Target, the Zf-RVT domain-containing protein of Cephalotus follicularis (possibly a single domain of it): MSLGIVDSATCAFNCGDNENVAHLFFACPYSSYVWKKVLGFCNIFRSLLPWLDEIQWMVDHSRGKTLSQNLRKLAFGVTTYHIWMERNRRCFRNTYLPPEEIISRIQGEVAAKLSIIARDRSYGEREHSLCINWGINTC

Starting binder, a 116-residue nanobody: QVQLQESGGGLVQPGGSLRLSCAASGDTSNGFILGWYRQSPGKQRELVATIIEIIGLPHVYSVKGRFTISRENAKNAWYLQMNSLKPEDTGVYYCHAASLRERESWGQGTQVTVSS

Structure prediction before any mutation:
Amino acid sequence: MSLGIVDSATCAFNCGDNENVAHLFFACPYSSYVWKKVLGFCNIFRSLLPWLDEIQWMVDHSRGKTLSQNLRKLAFGVTTYHIWMERNRRCFRNTYLPPEEIISRIQGEVAAKLSIIARDRSYGEREHSLCINWGINTC
Amino acid sequence: QVQLQESGGGLVQPGGSLRLSCAASGDTSNGFILGWYRQSPGKQRELVATIIEIIGLPHVYSVKGRFTISRENAKNAWYLQMNSLKPEDTGVYYCHAASLRERESWGQGTQVTVSS
Repeated sequence: MSLGIVDSATCAFNCGDNENVAHLFFACPYSSYVWKKVLGFCNIFRSLLPWLDEIQWMVDHSRGKTLSQNLRKLAFGVTTYHIWMERNRRCFRNTYLPPEEIISRIQGEVAAKLSIIARDRSYGEREHSLCINWGINTC
Repeated sequence: QVQLQESGGGLVQPGGSLRLSCAASGDTSNGFILGWYRQSPGKQRELVATIIEIIGLPHVYSVKGRFTISRENAKNAWYLQMNSLKPEDTGVYYCHAASLRERESWGQGTQVTVSS
């Protein structure tokens, strides 16, 4: 049975592996590069985890409503979306974007959404560093 | 495996509205990418709208401002509200789900025709 227009469930990023959710997020070289950069913008410098462990890590470290916790939730969701969209672009439209363009789109969307959350609040030096990473002037 | 069924398609005049429904059977509690796609004659399938909900923060995306996706968790269903319809919106609309443990699932499609 066809799962869309993909060829034998081969990874849409042509990395030599088969596609599945655990590969797409974030074992594929394309997606791992993107996610590692995004984690860096969140001041998180660790090895990437298998998909289910990435989810669990995010749950454990993003339970509250601080700026950094909201940022992590946004970054994770927005990154997942843009990787999914690039996979769809390659599967259905036979067009592709380089990972730097995906990172740029993630940065813009996260910055816009986080700016709304950060409005009318006072933040310390740690939060200011995160705002600088994401290009948010009003922290 | 999750099975998806679309409803709500049909013939509508330009400027009109339609609401498509996707009903899921099976366990979608692990589903975190839900969406609507469309395919016009002679064209490639394209995303219309999606909801991504992974860690308690849903992210809602719609390609066109005239279209809105929404989810009703209690009914295991999601919807596409299409307003100000134009002839170019004519096509087959598919609902879609992807989860942690399963490959993505697609509905059989529902025809939307916008014509005077």

The site is mostly helical and rich in nonpolar side chains. The nanobody's CDR2 lies against target Trp51, Ile55, Met58, Val59, Lys73, Phe76, Thr80 and Tyr81. CDR1 and CDR3 meet at target Trp84, and the framework reaches target Met85, Asn88, Phe92, Arg93 and Glu109.

All structures and changes in binding described here are predictions, not measurements. Residues are numbered sequentially along each chain, not by an antibody scheme. Every substitution is in the binder and is made on the running best, initially the starting sequence.

## Variant 1

His96Ile, Leu100Phe and Arg103Lys alter CDR3. The original residues touch, respectively, target Trp84; target Trp51, Leu52 and Ile55; and target Ala9. Computed binding goes down sharply, so the starting sequence stays. No reliable pose emerges, and the three effects cannot be separated.

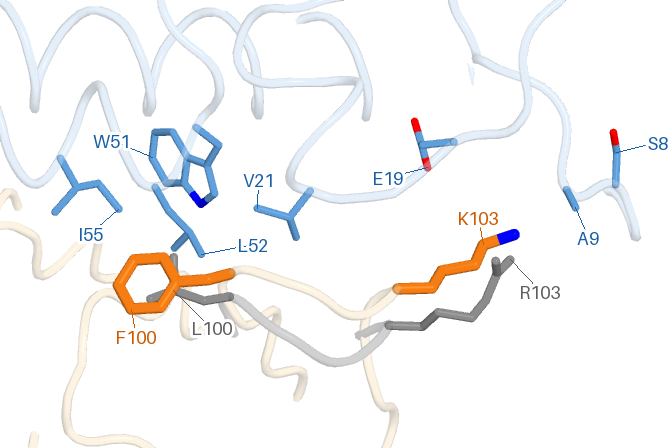
Leu100Phe and Arg103Lys near target Ala9, Trp51, Leu52 and Ile55, with old side chains gray, new ones orange and target residues blue. In every panel, a dashed line is a polar contact in that particular model; the text follows the consensus of the predictions, so the two can differ.

## Variant 2

Ile55Leu, Leu57Ile and Ala98Leu are combined. Binder Ile55 rests on target Met58, Val59, Lys73 and Phe76, binder Leu57 on target Lys73, and binder Ala98 only grazes target Trp84. Computed binding goes up greatly, making this the running best.

Both CDR2 positions keep their partners, while binder Leu98 reaches target Leu3, Val21 and Trp84. Binder Phe32 also settles against target Phe25 and Thr80. The larger side chain at 98 plausibly fills a nonpolar gap, although no substitution can take the credit alone.

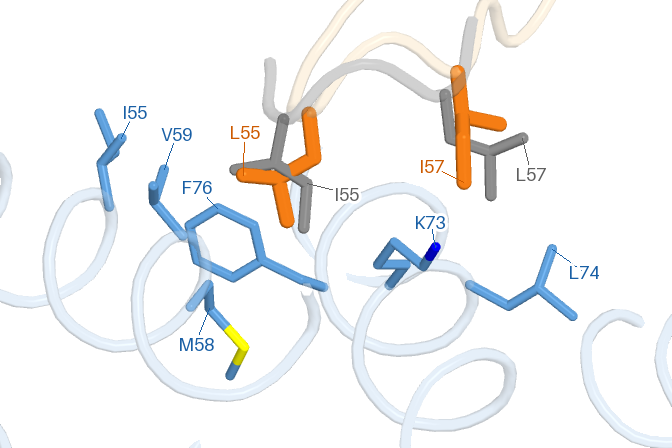
Ile55Leu and Leu57Ile beside target Met58, Val59, Lys73 and Phe76.

## Variant 3

Glu53Asn replaces a CDR2 residue that has no stable contact with the target. The result is a large rise in computed binding, and Asn53 joins the running best. Asparagine finds no steady partner either, so contacts do not explain the gain. Removing a charge beside the loop's hydrophobic residues may help, as may a change in backbone preference.

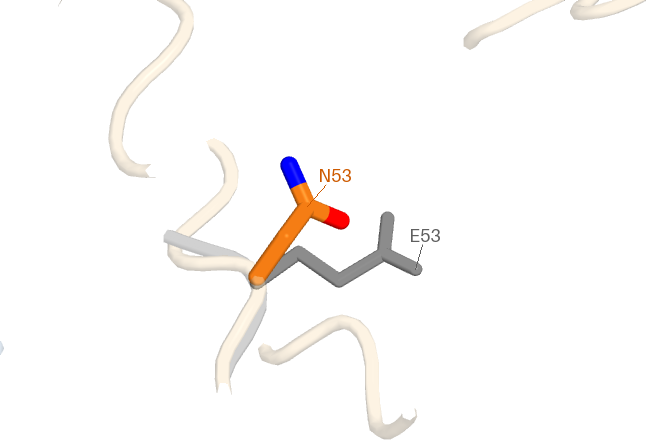
Glu53Asn, with no target residue near enough to draw.

## Variant 4

Ile33Val removes one carbon from a CDR1 side chain lying on target Trp84. Computed binding goes down steeply. Valine still touches the tryptophan, but contacts elsewhere rearrange: a few form, while binder Glu46 loses its salt bridge to target Arg93 and binder Thr50 leaves target Tyr81. Isoleucine's extra bulk may help seat the wider interface.

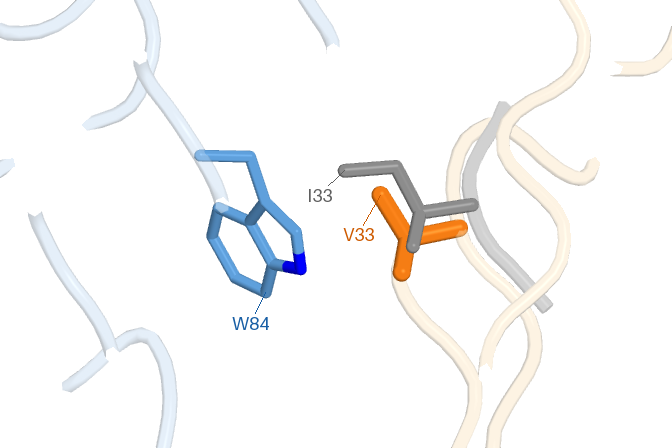
Ile33Val against target Trp84.

## Variant 5

Leu98Asn puts an amide where leucine now packs against target Val21 and Trp84. A large drop in computed binding follows, with no dependable pose. These nonpolar neighbours probably offer little to replace the hydrogen bonds an amide makes with water.

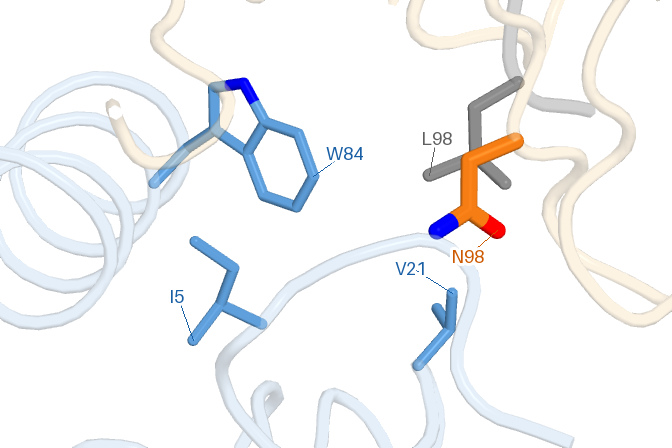
Leu98Asn near target Ile5, Val21 and Trp84.

## Variant 6

Leu98Asp places a carboxylate at the same spot, by target Val21 and Trp84. Computed binding again goes far down, and the binder cannot be placed with confidence. Aspartate branches much as leucine does, which suggests that the position needs hydrophobic character as well as shape.

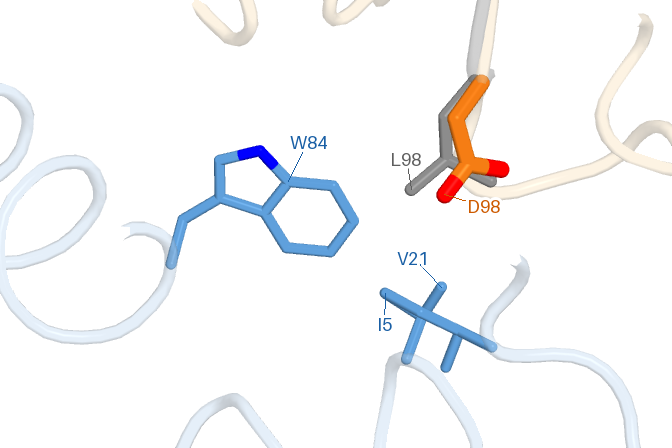
Leu98Asp, overlaid on the earlier design's pose, near target Ile5, Val21 and Trp84.

## Variant 7

Ile52Val, Leu55Tyr and Glu104Asn come together. Binder Ile52 contacts target Thr80 and Tyr81, and Leu55 occupies the target patch around Met58 and Phe76. Binder Glu104 touches target Leu3 and hydrogen-bonds to the backbone of target Gly4. Together they send computed binding down heavily.

The pose shifts: valine only brushes target Thr80, tyrosine trades target Lys73 for Ile55, and asparagine bonds to target Glu19 and Arg87. Binder Phe32 loses its packing, so the new hydrogen bonds apparently do not repay the disturbed nonpolar fit.

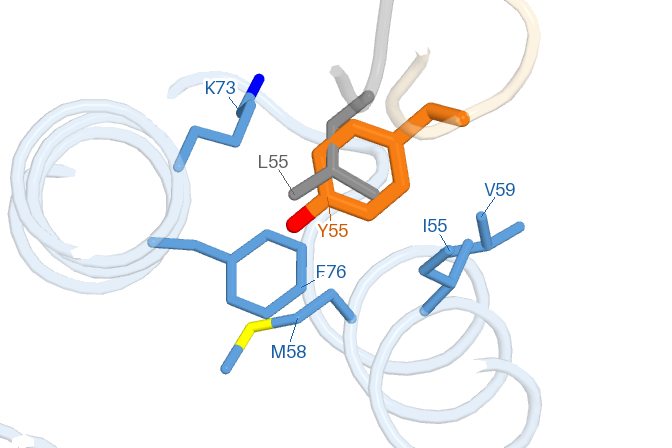
Leu55Tyr among target Ile55, Met58, Val59, Lys73 and Phe76.

## Variant 8

Leu98Ile exchanges the leucine on target Val21 and Trp84 for its isomer. Computed binding goes down by a wide margin. Isoleucine retains target Trp84 but misses Val21, probably because it branches closer to the backbone. With the two polar variants, this implies that both hydrophobicity and shape matter here.

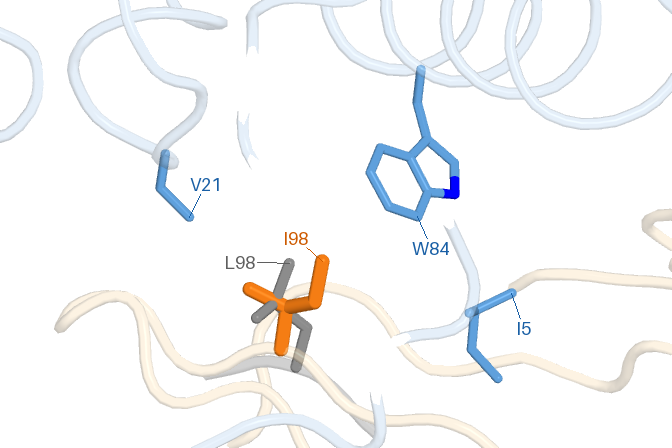
Leu98Ile beside target Ile5, Val21 and Trp84.

## Variant 9

Phe32Trp, Ile33Pro and Ile54Leu span CDR1 and CDR2. Binder Phe32 lies against target Phe25, Trp51 and Thr80, binder Ile33 against target Trp84, and binder Ile54 against target Trp51, Ile55 and Phe76. Computed binding falls steeply, and no credible pose remains. A bulkier ring or proline's constrained backbone could disrupt CDR1, but neither is tested alone.

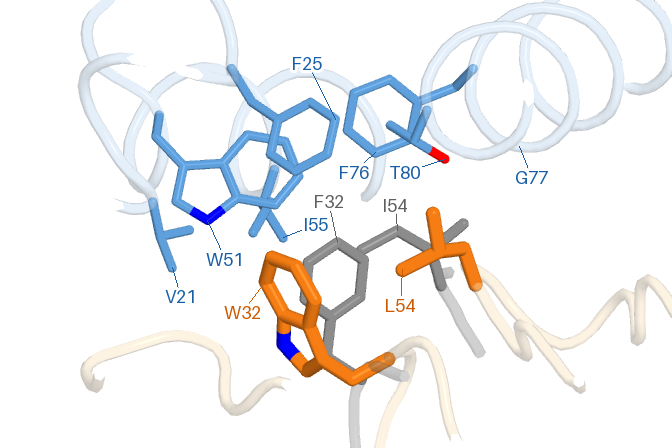
Phe32Trp and Ile54Leu near target Phe25, Trp51, Ile55, Phe76 and Thr80.

## Variant 10

Ile54Thr and Leu55Phe change the CDR2 pair covering target Trp51, Ile55, Met58, Val59, Lys73 and Phe76, while Glu102Ala trims a residue on target Asn20 and Val21. Computed binding goes down substantially. Phenylalanine keeps leucine's partners, but threonine holds only target Phe76 and alanine only target Val21. Thinner packing at the two smaller residues is a likely contributor.

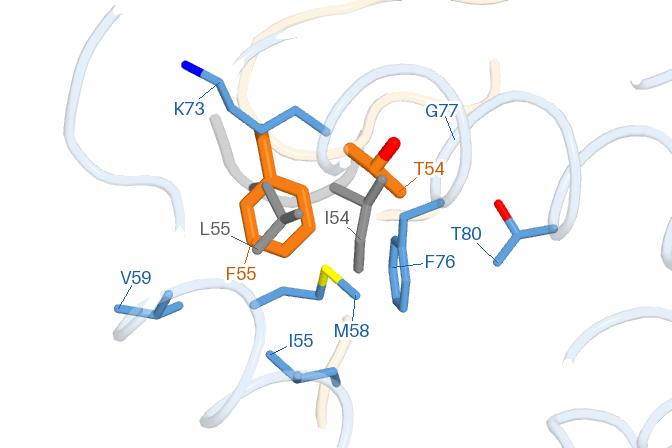
Leu55Phe and Ile54Thr beside target Ile55, Met58, Val59, Lys73 and Phe76.

## Variant 11

Phe32Val, Ile57Val and Glu102Asp each shrink a side chain. The originals touch, in order, target Phe25, Trp51 and Thr80; target Lys73; and target Asn20 and Val21. The loss in computed binding is large. Binder Val57 and Asp102 keep their partners, and aspartate adds a hydrogen bond to the target Val21 backbone. Binder Val32, however, makes no lasting contact, so the missing ring may outweigh that bond.

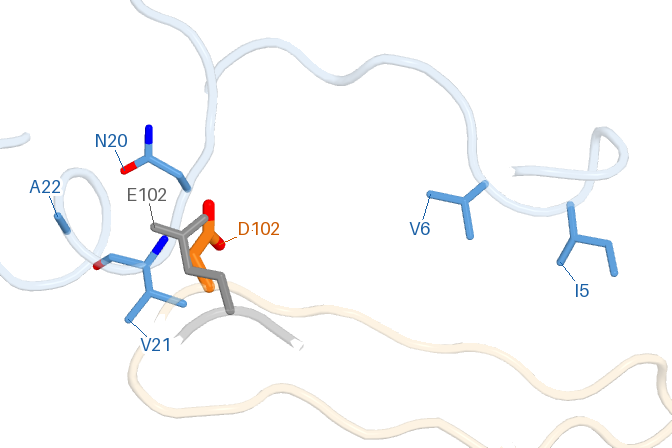
Glu102Asp beside target Asn20, Val21 and Ala22.

## Variant 12

Phe32Arg, Ile52Asn and Leu98Ile replace the residues resting, in turn, on target Phe25, Trp51 and Thr80; target Thr80 and Tyr81; and target Val21 and Trp84. Computed binding goes down severely, leaving no trustworthy pose. Leu98Ile is already unfavorable alone, and polar groups at two hydrophobic contacts may compound it.

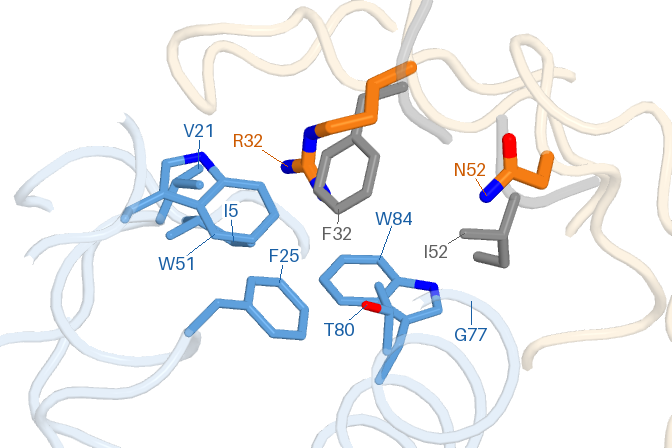
Phe32Arg and Ile52Asn, overlaid on the earlier design's pose, near target Phe25, Trp51, Thr80 and Trp84.

## Variant 13

Arg101Leu changes a CDR3 residue with no persistent target contact. Computed binding drops far below the running best. Leucine picks up target Leu52, but binder Ile54 leaves target Trp51, and the salt bridge between binder Glu46 and target Arg93 disappears. A new local contact seems to come at the expense of established ones.

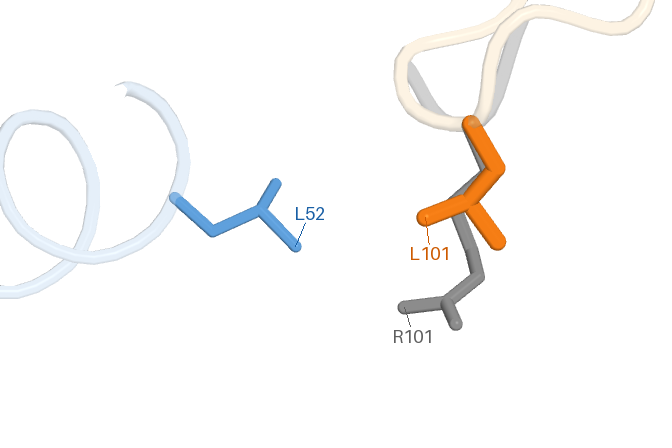
Arg101Leu next to target Leu52.

## Variant 14

Arg101Trp swaps the same unpartnered arginine for a large aromatic group. Computed binding goes down greatly. The binder adopts another pose, with the tryptophan on target Asn70, Leu114 and Ile117. Both replacements at 101 suggest that an exposed hydrophobic side chain here draws the binder away from its better fit.

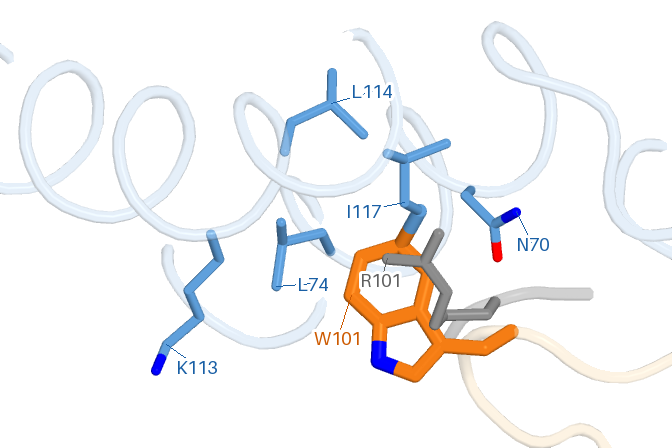
Arg101Trp near target Asn70, Leu114 and Ile117, with the old binder overlaid on the new pose.

## Variant 15

His96Ala removes a ring that sits against target Trp84. The model shows a steep fall in computed binding and settles on no clear pose. Histidine probably supplies ring packing, or support for CDR3, that a methyl group cannot.

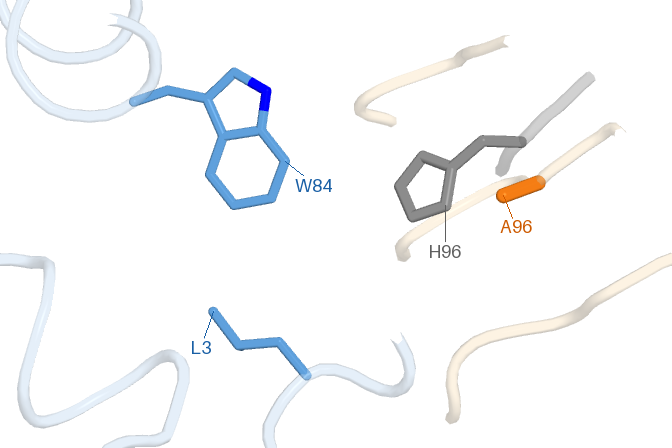
His96Ala near target Leu3 and Trp84.

## Variant 16

Thr50Ser, Ile52Phe and Ile57Thr alter CDR2, where the originals touch target Tyr81, target Thr80 and Tyr81, and target Lys73, respectively. Computed binding goes down a long way. Serine and threonine make only marginal contact, while phenylalanine moves onto target Tyr81 and Trp84. Binder Phe32 loses all its partners, perhaps displaced by the new ring.

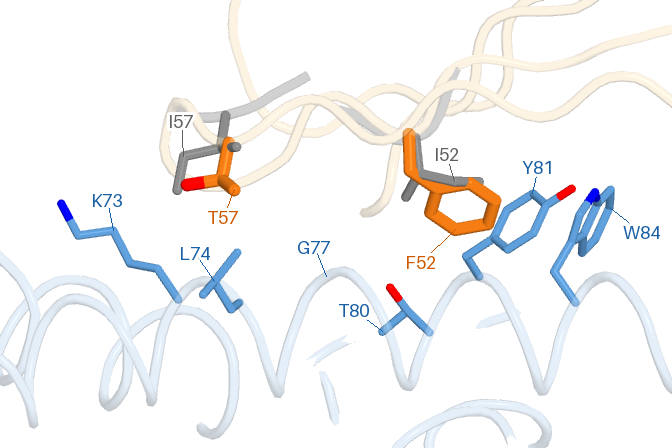
Ile52Phe and Ile57Thr near target Lys73, Leu74, Thr80, Tyr81 and Trp84.

## Variant 17

Thr50Asp introduces a charge where threonine lies against target Tyr81. A large decline in computed binding results. The binder docks differently, and aspartate has no steady target contact. Burying a carboxylate against the aromatic ring would probably be costly.

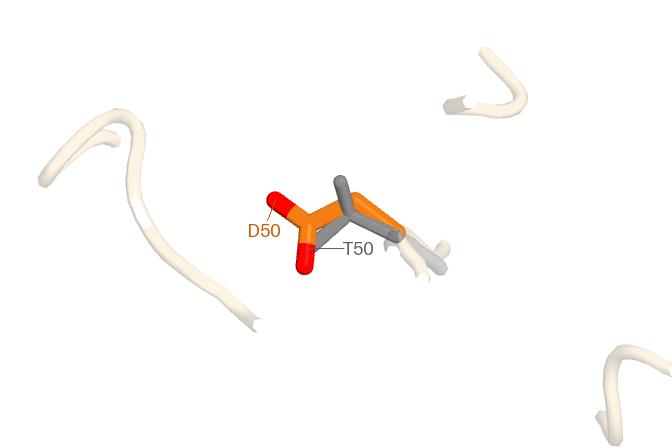
Thr50Asp, with the old binder overlaid on the new pose and no target residue near enough to draw.

## Variant 18

Phe32Leu, Ile52Met and Leu55Asn replace the residues on target Phe25, Trp51 and Thr80; on target Thr80 and Tyr81; and on the target patch around Met58 and Phe76. Computed binding goes down sharply. In a different pose, leucine has no stable partner, methionine meets target Tyr96 and Pro98, and asparagine skims target Asn14. Changing several hydrophobic anchors at once probably releases the original site.

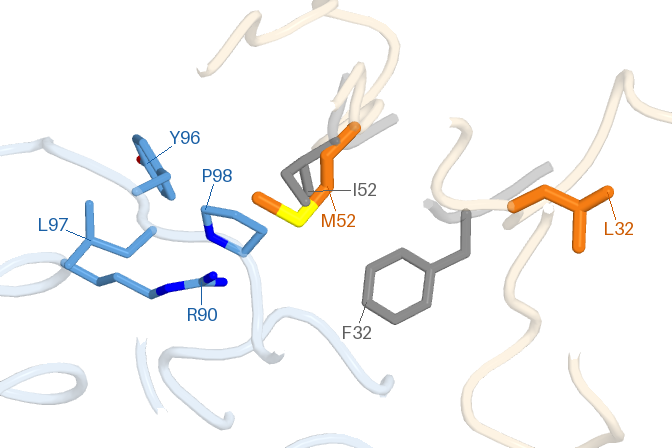
Ile52Met and Phe32Leu with target Arg90, Tyr96, Leu97 and Pro98, the old binder overlaid on the new pose.

## The final design and the target's preferences

The best design overall is variant 3, carrying Glu53Asn, Ile55Leu, Leu57Ile and Ala98Leu. Its computed binding is far above that of the start, and its interface is confidently predicted.

Final sequence: QVQLQESGGGLVQPGGSLRLSCAASGDTSNGFILGWYRQSPGKQRELVATIINILGIPHVYSVKGRFTISRENAKNAWYLQMNSLKPEDTGVYYCHALSLRERESWGQGTQVTVSS

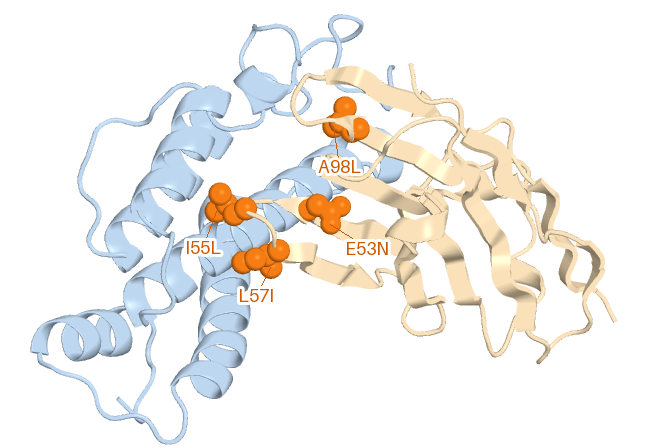
The final complex, with the target pale blue, the binder pale orange and side chains that differ from the start as orange spheres.

The predictions favor closely fitted packing around target Trp84, Val21 and Tyr81. Single substitutions support binder Leu98, Ile33, His96 and Thr50 there, and prefer asparagine to glutamate at binder position 53, for reasons that remain unclear.

Combined substitutions give less direct support for an aromatic Phe32 and aliphatic Ile52, Ile54, Leu55 and Ile57, which cover the target surface from Phe25 and Trp51 to Tyr81. At the margins, binder Tyr37 and Tyr61 hydrogen-bond to target Asn88 and Glu109, and binder Glu46 pairs with target Arg93, although these positions are never varied.

The predictions argue against polar or differently branched residues at binder position 98, a negative charge at 50, smaller side chains at 33 or 96, and bulky hydrophobic replacements for Arg101.